Minibinder variants against a putative pre-16S rRNA nuclease from Bacillota

Target sequence: MIIMGVDLGHARTGIAVCDKREILASPVKVITAYTNEKVAAEAAALAKELRAEKIVVGLPRNMDGSEGESAQNARAFAAMLQESTGLPVVMQDERGTTVTAHGYLNETNVRGKKRKQTVDAVAAVIILQNYLDSTR

Starting binder: MTEEEYFRELKEYFRMLYALYKLLKRAAKLLGEDSPRYKTWFKLYEKLLEEFFEIFEEMFEEMEEQ

Here is the predicted structure of the unmutated complex.
């Protein structure tokens, strides 16, 4: 099954995909958009281009397992994707697997901005790979 | 940034580098180092490693100024 992974961020969203055998996740791109609607439209187009059959979206829970605004936003985004693609969308818990890139805070220095772009691409791969490993 | 903030950021980068290193080893075995997919992951690994060392350099510079 070809599965697309999504690391939803405030301004940048990482996209990853796996092969039909579900062995290895690989990076696809980083979407730069500021609204869930625009990100979902680009992600939906990518899902069709990649022939994805399932989408995995990162779920940024708090370390105690509770869900804040970021987690609720990720769930709303996942609902948009399911509606627009007709594909099953699964949430993957990000606790302990992500770097600090997922805050709603707009605080980045020049180095932080560069690192967050690289981090977003890598985080999407890690999110999808963790999902694949958990289902084996 | 405080010393605690630097160490926290470095630790997070290290975790990602280690995860990506393991993925690179699997990709090399399965696809070969000449594959476009392996080369894409390796470029990300190199970039992440470069950022990791930039944080290290910044931390040492600030420690010397104190």
């Amino acid at each position: 099954m070809i599965i697309m992974g999504v690391d939803l961020g405030h301004a940048r969203t990482g996209i990853a995909v796996c092969d039909k055998r579900e062995i290895l996740a690989s990076p696809v791109k980083v979407i730069t958009a500021y609204t869930n609607e625009k990100v979902a439209a680009e992600a939906a187009a990518l899902a069709k281009e990649l022939r994805a059959e399932k989408i995995v979206v990162g779920l940024p829970r708090n370390m105690d397992g509770s869900e804040g605004e970021s987690a609720q936003n990720a769930r709303a985004f996942a609902a948009m994707l399911q509606e627009s693609t007709g594909l099953p969308v699964v949430m993957q818990d990000e606790r302990g697997t992500t770097v600090t890139a997922h805050g709603y805070l707009n605080e980045t220095n020049v180095r932080g901005k560069k690192r967050k772009q690289t981090v977003d691409a890598v985080a999407a791969v890690i999110i999808l790979q963790n999902y694949l490993d958990s289902t084996r | 940034m405080t010393e605690e903030e630097y160490f926290r950021e470095l630790k997070e980068y290290f975790r990602m580098l280690y995860a990506l290193y393991k993925l690179l080893k699997r990709a090399a075995k399965l696809l070969g180092e000449d594959s476009p997919r392996y080369k894409t992951w390796f470029k990300l690994y190199e970039k992440l490693l470069e950022e990791f060392f930039e944080i290290f350099e910044e931390m040492f510079e600030e420690m010397e100024e104190q």

All structures here were modelled, and every effect on binding should be read as a prediction rather than a measurement.

The first substitution was L31->I, on binder helix 1, where the leucine packed on target L24. Set against the starting design, the variant was predicted to be an equivalent binder and was not kept. The isoleucine packed on the same residue, which suggests that this contact accepts either shape of aliphatic side chain.

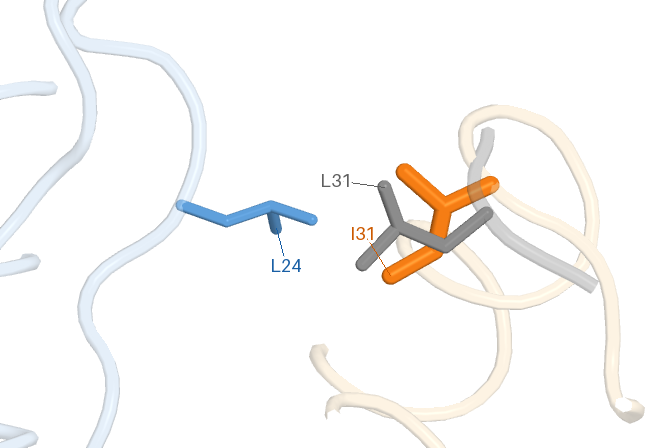
L31->I beside target L24, with the old side chain in gray, the new one in orange and target residues in blue. These views use one predicted model apiece and draw its polar contacts as dashes; the description keeps to bonds found in a majority of the models.

R37->M, on helix 2, replaced an arginine that hydrogen-bonded to the backbone of target L24. Carrying it, the binder was expected to bind like the running best, still the starting design. Methionine packed on target L24 and S26, so the added nonpolar contact may have offset the lost hydrogen bond.

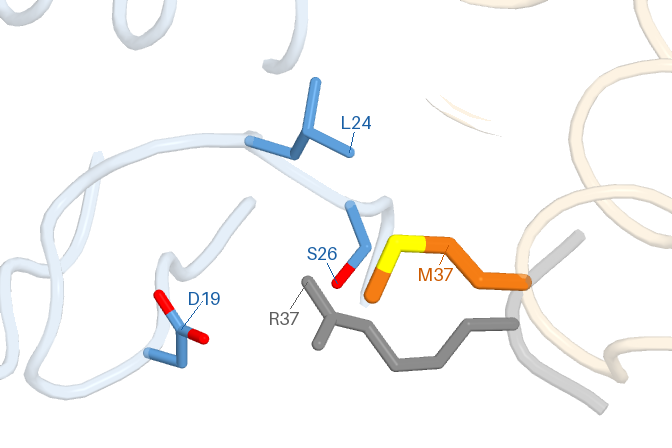
R37->M with target D19, L24 and S26.

Y13->W + W41->F + E51->N changed both helices. Y13 had packed on target R115, W41 had covered target L24 through P27 and hydrogen-bonded to the A25 backbone, and E51 had packed on and hydrogen-bonded to target R115 and T118. The computed result was parity with the running best, which stayed in place. W13 reached target L105 and V119, F41 kept most of the packing but had no donor for the backbone bond, and N51 preserved the bond to target T118. Gains and losses may have cancelled.

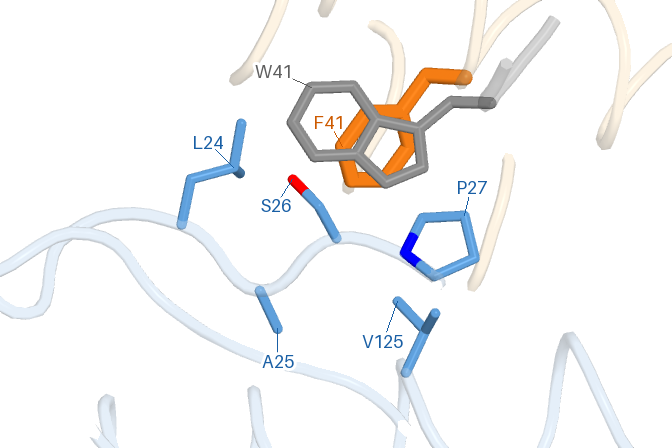
W41->F with target L24, A25, S26, P27 and V125.

In E12->R + L20->I + W41->M, the glutamate had only grazed target T100, the leucine had packed on target V122, and the tryptophan had lain across target L24 through P27. With these in place, the binder outperformed the running best in the prediction, and all three were carried forward. R12 packed on target V119, I20 stayed on V122, and M41 moved to V125. Binder L48 also gained target V122, while binder R26 and L30 left target L24. Closer packing along the target helix may have helped, but no single substitution could be credited.

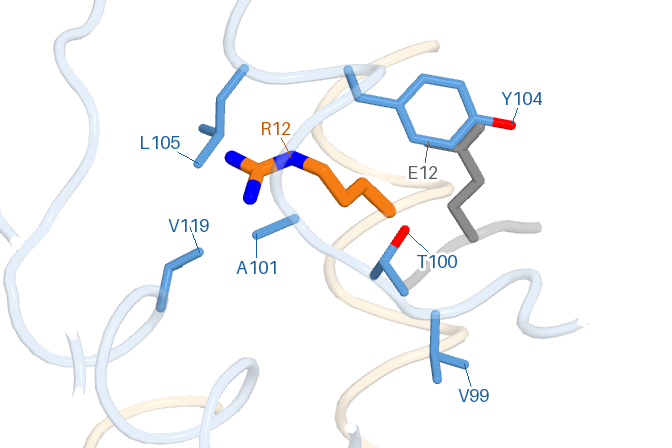
E12->R with target V99, T100, A101, Y104, L105 and V119.

E58->M altered a helix 2 residue that had no steady target contact in the running best. The models marked it as probably a neutral change, and it was dropped. Methionine packed on target V110 and R111, but binder R12 lost target V119, so one contact may simply have been traded for another.

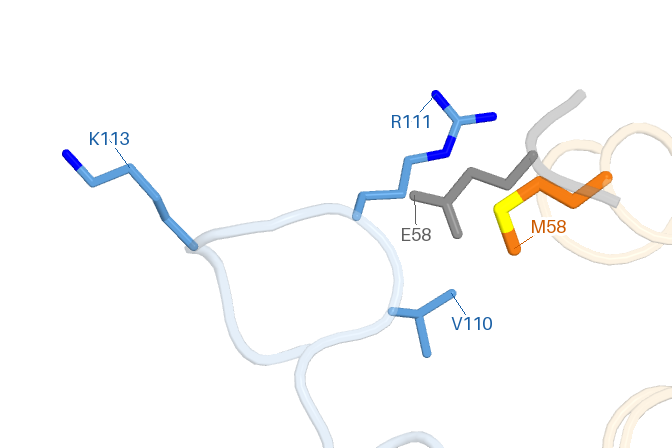
E58->M with target V110, R111 and K113.

L48->A shortened a helix 2 leucine that packed on target T118 and V122. The variant was predicted to be a weaker binder than the running best. Alanine hardly reached either residue, the pose shifted, and binder R12 and M41 lost their packing on the target. The leucine's bulk probably helped seat helix 2.

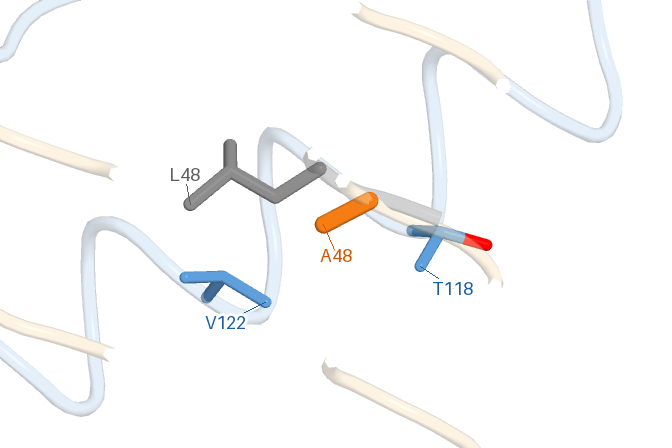
L48->A with target T118 and V122, the old binder laid onto the new pose.

Y13->F + R37->K + E51->P replaced a tyrosine on target V119, an arginine that packed on target D19 and hydrogen-bonded to S26, and a glutamate that packed on and hydrogen-bonded to target T118. Carrying these, the binder was expected to bind far worse than the running best. No reliable pose emerged, so there were no contacts to interpret. Proline is a plausible suspect because it disrupts helical backbone hydrogen bonding, but it was not tested alone.

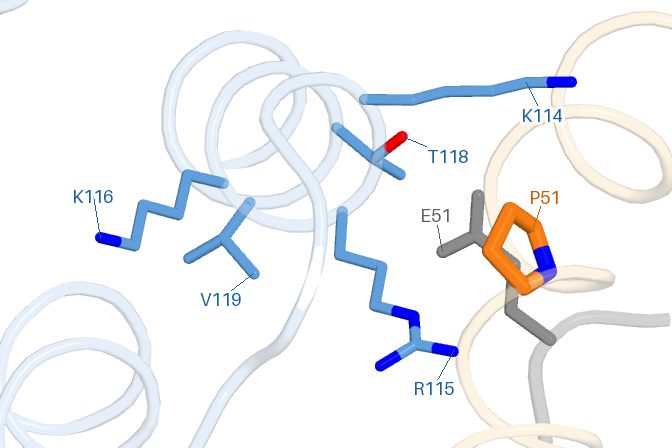
E51->P with target K114, R115, K116, T118 and V119.

For R15->D + M16->L + E51->S, the original residues had packed on target T98, on V119 and V122, and on T118, respectively, with E51 also forming a hydrogen bond there. Modelled binding came out level with the running best, and the set was not kept. D15 only brushed target T98, L16 retained both valines, and S51 packed on target R115 without the bond to T118. That hydrogen bond therefore seemed dispensable, at least in this combination.

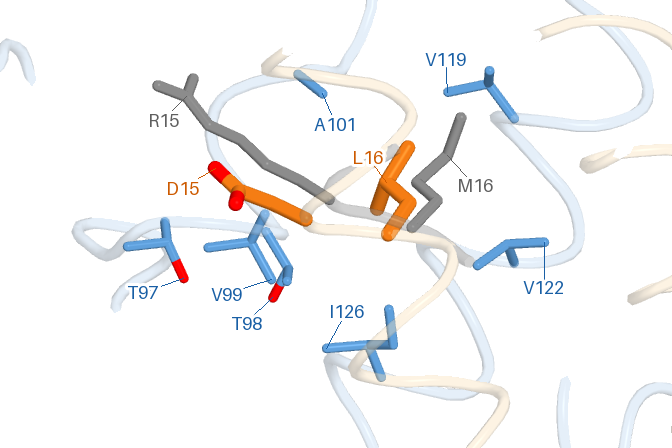
M16->L and R15->D with target T98, V119, V122 and I126.

Y13->T + R37->Y + L48->V changed the residues that met target V119, target D19 and S26, and target T118 and V122, respectively. The binder matched the running best in the prediction, so nothing was carried forward. T13 made no steady contact, and V48 packed on target V119 instead. Y37 spread over target L24, A25 and S26 and hydrogen-bonded to the A25 backbone, which may have compensated for the smaller side chains elsewhere.

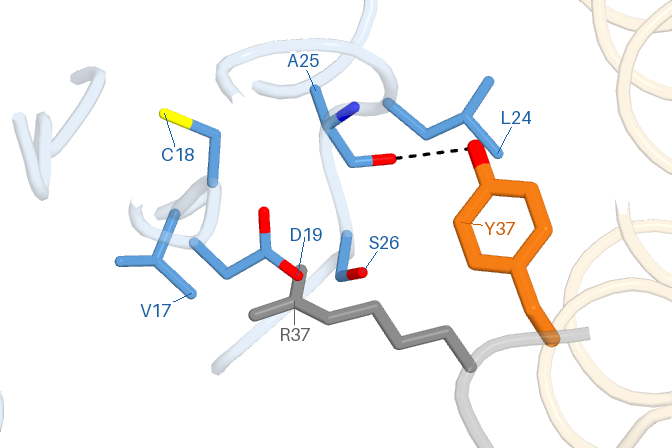
R37->Y with target D19, L24, A25 and S26.

In E5->D + A19->G + K47->S, E5 had made no steady target contact, A19 had packed on target I126, and K47 had grazed target T118. The computed verdict was a probably worse binder than the running best. D5 still made no steady contact, S47 packed on target T118, and G19 scarcely reached target T98 and I126. Glycine removes a packing methyl group and favors helices less than alanine does, which could explain the loss, though its effect was not isolated.

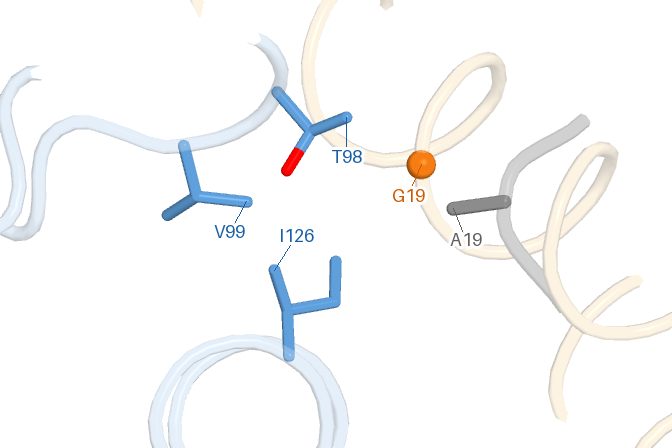
A19->G with target T98, V99 and I126.

L48->G removed the side chain that packed on target T118 and V122. Against the running best, this variant was predicted to bind more weakly. Glycine made no steady contact, and binder M41 lost target V125. Together with the alanine result and the valine tolerated in combination, this suggested that position 48 needs some hydrophobic bulk.

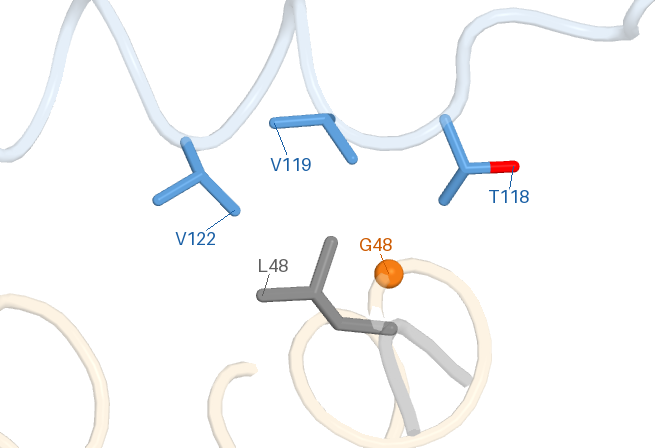
L48->G with target T118, V119 and V122.

R12->I + M16->L + R26->K lay entirely on helix 1. R12 had packed on target V119, M16 had packed on V119 and V122, and R26 had formed a salt bridge with target D133 while sitting near the like charge of target R136. The binder was expected to bind much like the running best, which was retained. I12 packed on target Y104 and L105, L16 kept both valines, and K26 kept the salt bridge. The latter two substitutions preserved their chemistry, which probably explains why they were tolerated.

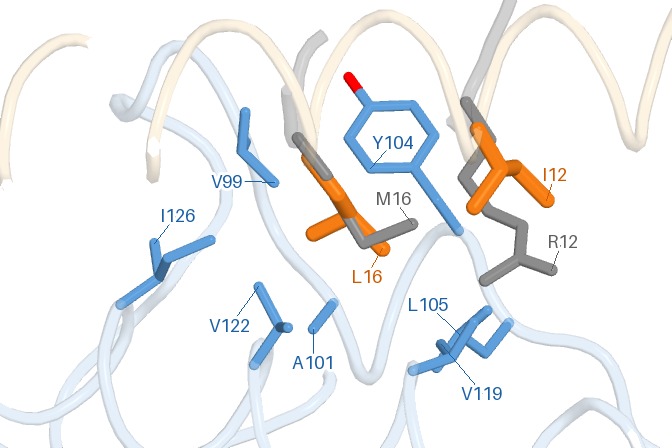
R12->I and M16->L with target Y104, L105, V119 and V122.

E51->K reversed the charge of the glutamate that packed on and hydrogen-bonded to target T118. The modelled result was a large loss relative to the running best, and the binder found no dependable pose. Uncharged asparagine and serine had been tolerated here in combinations, so losing the acid was probably not the main problem. More likely, lysine was repelled by the basic stretch of target K114, R115 and K116.

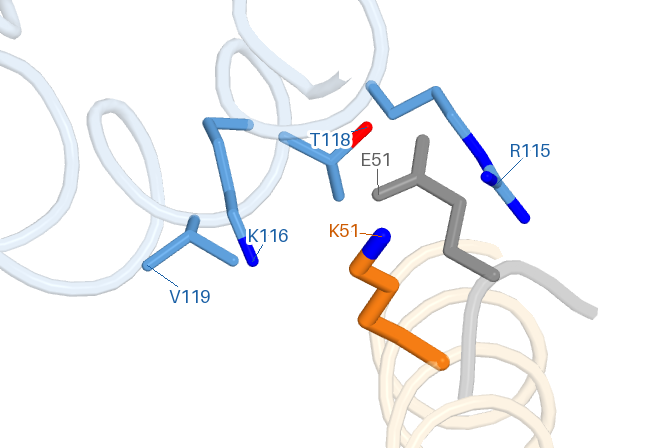
E51->K with target R115, K116, T118 and V119.

M41->N put a short polar side chain where methionine had packed on target V125. With it in place, the binder was predicted to outperform the running best, and it took over that role. Asparagine packed on target L24 and S26 and hydrogen-bonded to both S26 and the A25 backbone. Binder L23 gained target L24 and binder L31 gained target I23, although binder R37 lost its bond to target S26. The amide probably suited the polar groups along this target strand, restoring the backbone bond that tryptophan had made with much less bulk.

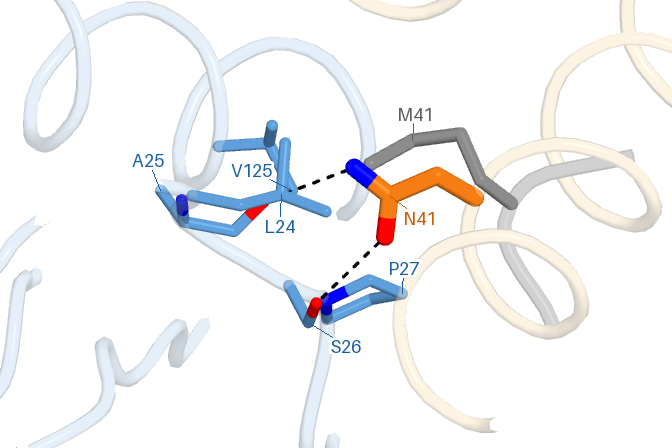
M41->N with target L24, A25, S26, P27 and V125.

In A27->I + Y38->F + K47->R, the alanine had packed on target L24, while the tyrosine and lysine had lightly touched target L24 and T118, respectively. The prediction pointed to a much worse binder than the running best. I27 still packed on target L24, F38 had no steady contact, and R47 packed on target T118. Binder L23 and L30 lost their packing on target L24 and I23, respectively. Crowding by isoleucine is possible, but the contacts did not clearly explain so large a drop.

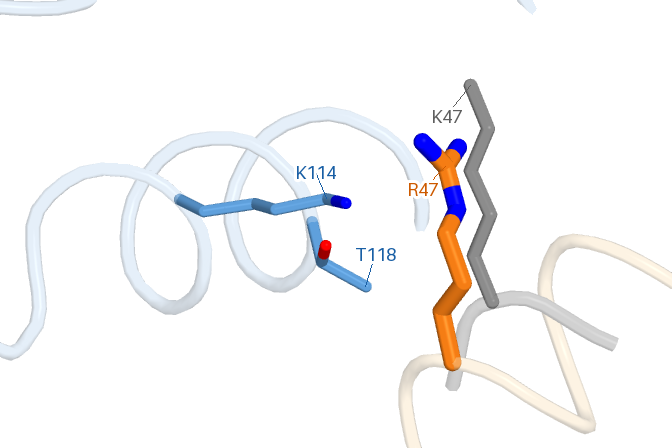
K47->R with target K114 and T118.

L23->H replaced a helix 1 leucine that packed on target L24 and Q129. The variant was predicted to be a far weaker binder than the running best. Histidine kept those partners, added target A25 and V125, and hydrogen-bonded to the A25 backbone, but binder I20, L31 and N41 each lost packing on the target. A rigid polar ring may have fitted this largely nonpolar spot poorly and displaced its neighbors, despite making more contacts itself.

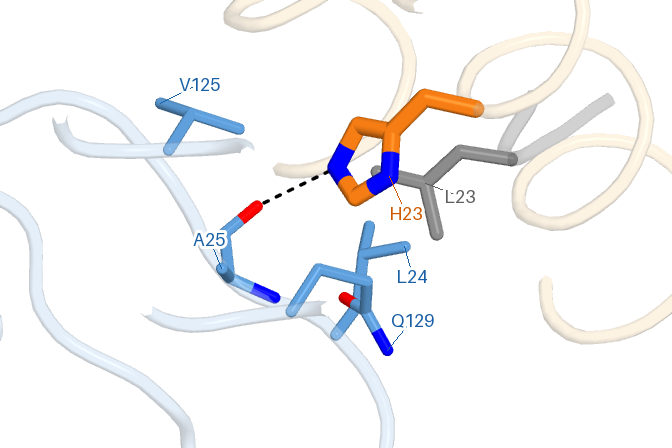
L23->H with target L24, A25, V125 and Q129.

R12->S shortened an arginine that now hydrogen-bonded to the backbone of target T100 and packed on V119. Carrying it, the binder was expected to bind better, and it became the running best. Serine only grazed target A101. Binder T40 gained target S26, while binder A19 and I20 lost target I126 and V122, respectively. These contacts did not account for the gain, though a small side chain may have avoided the cost of ordering a long, charged one.

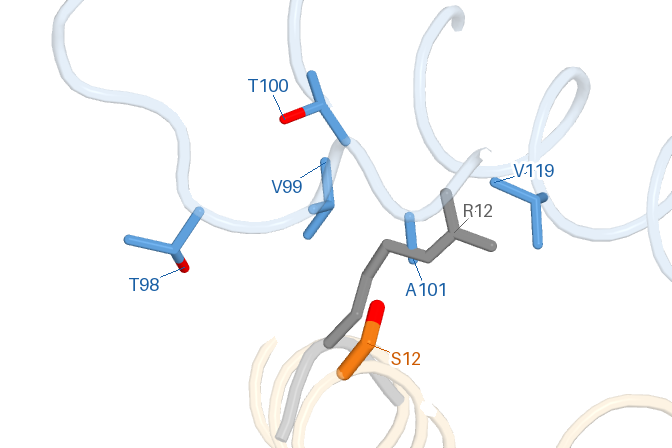
R12->S with target T98, V99, T100, A101 and V119.

L23->I changed the branching of the leucine on target L24 and Q129. The computed outcome was a loss relative to the running best, and leucine was retained. Isoleucine kept both partners, and binder A19 and I20 regained their contacts, but binder N41 lost its packing on target L24 and S26. Since histidine had also disturbed N41, leucine's shape may be what lets both positions sit well against the target.

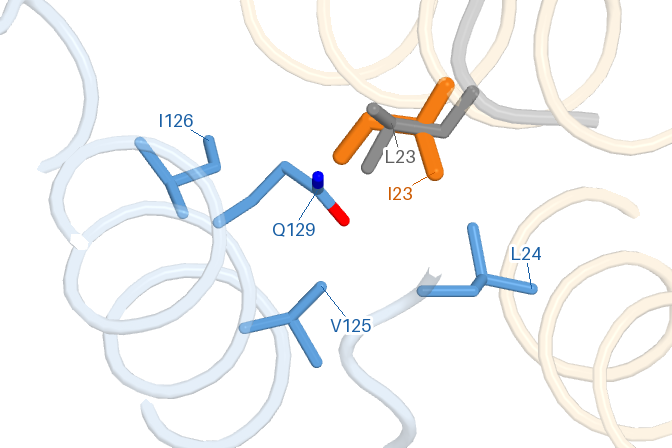
L23->I with target L24, V125, I126 and Q129.

The best design overall differed from the start by E12->S + L20->I + W41->N. It was predicted to bind far better than the starting design, with a confidently modelled interface.

Final binder: MTEEEYFRELKSYFRMLYAIYKLLKRAAKLLGEDSPRYKTNFKLYEKLLEEFFEIFEEMFEEMEEQ

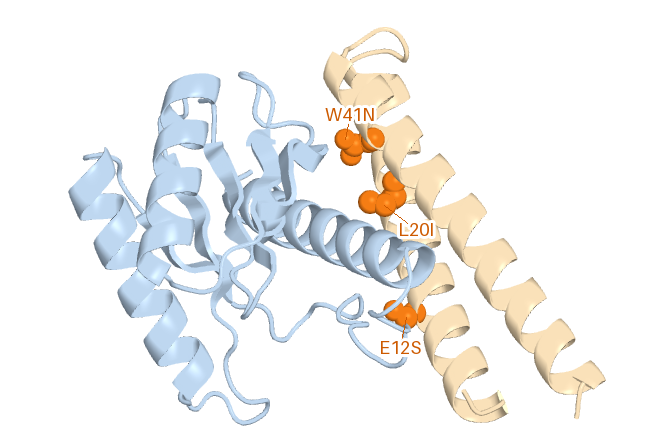
The whole final complex, with the target in pale blue, the binder in pale orange and side chains that differ from the start as orange spheres.

For this target, the predictions favored a nonpolar center on T118, V119 and V122, supplied by binder Y13, M16, L44 and L48. Position 48 needed hydrophobic bulk, while position 16 accepted methionine or leucine in combinations. Around target I23 through P27, they favored leucine at binder position 23, leucine or isoleucine at 31, and asparagine at 41 to hydrogen-bond to the strand backbone, with binder A27, L30 and T40 adding packing. Serine was preferred to arginine at position 12. Complementary charges lined the edges, with binder R26 on target D133 and binder E54 and E58 facing target R115 and, for E58, R111, although E58 had proved replaceable earlier. The predictions argued against lysine at binder position 51, alanine or glycine at 48, and histidine or isoleucine at 23. Proline at 51, glycine at 19 and isoleucine at 27 also warranted caution, but each appeared only alongside other substitutions.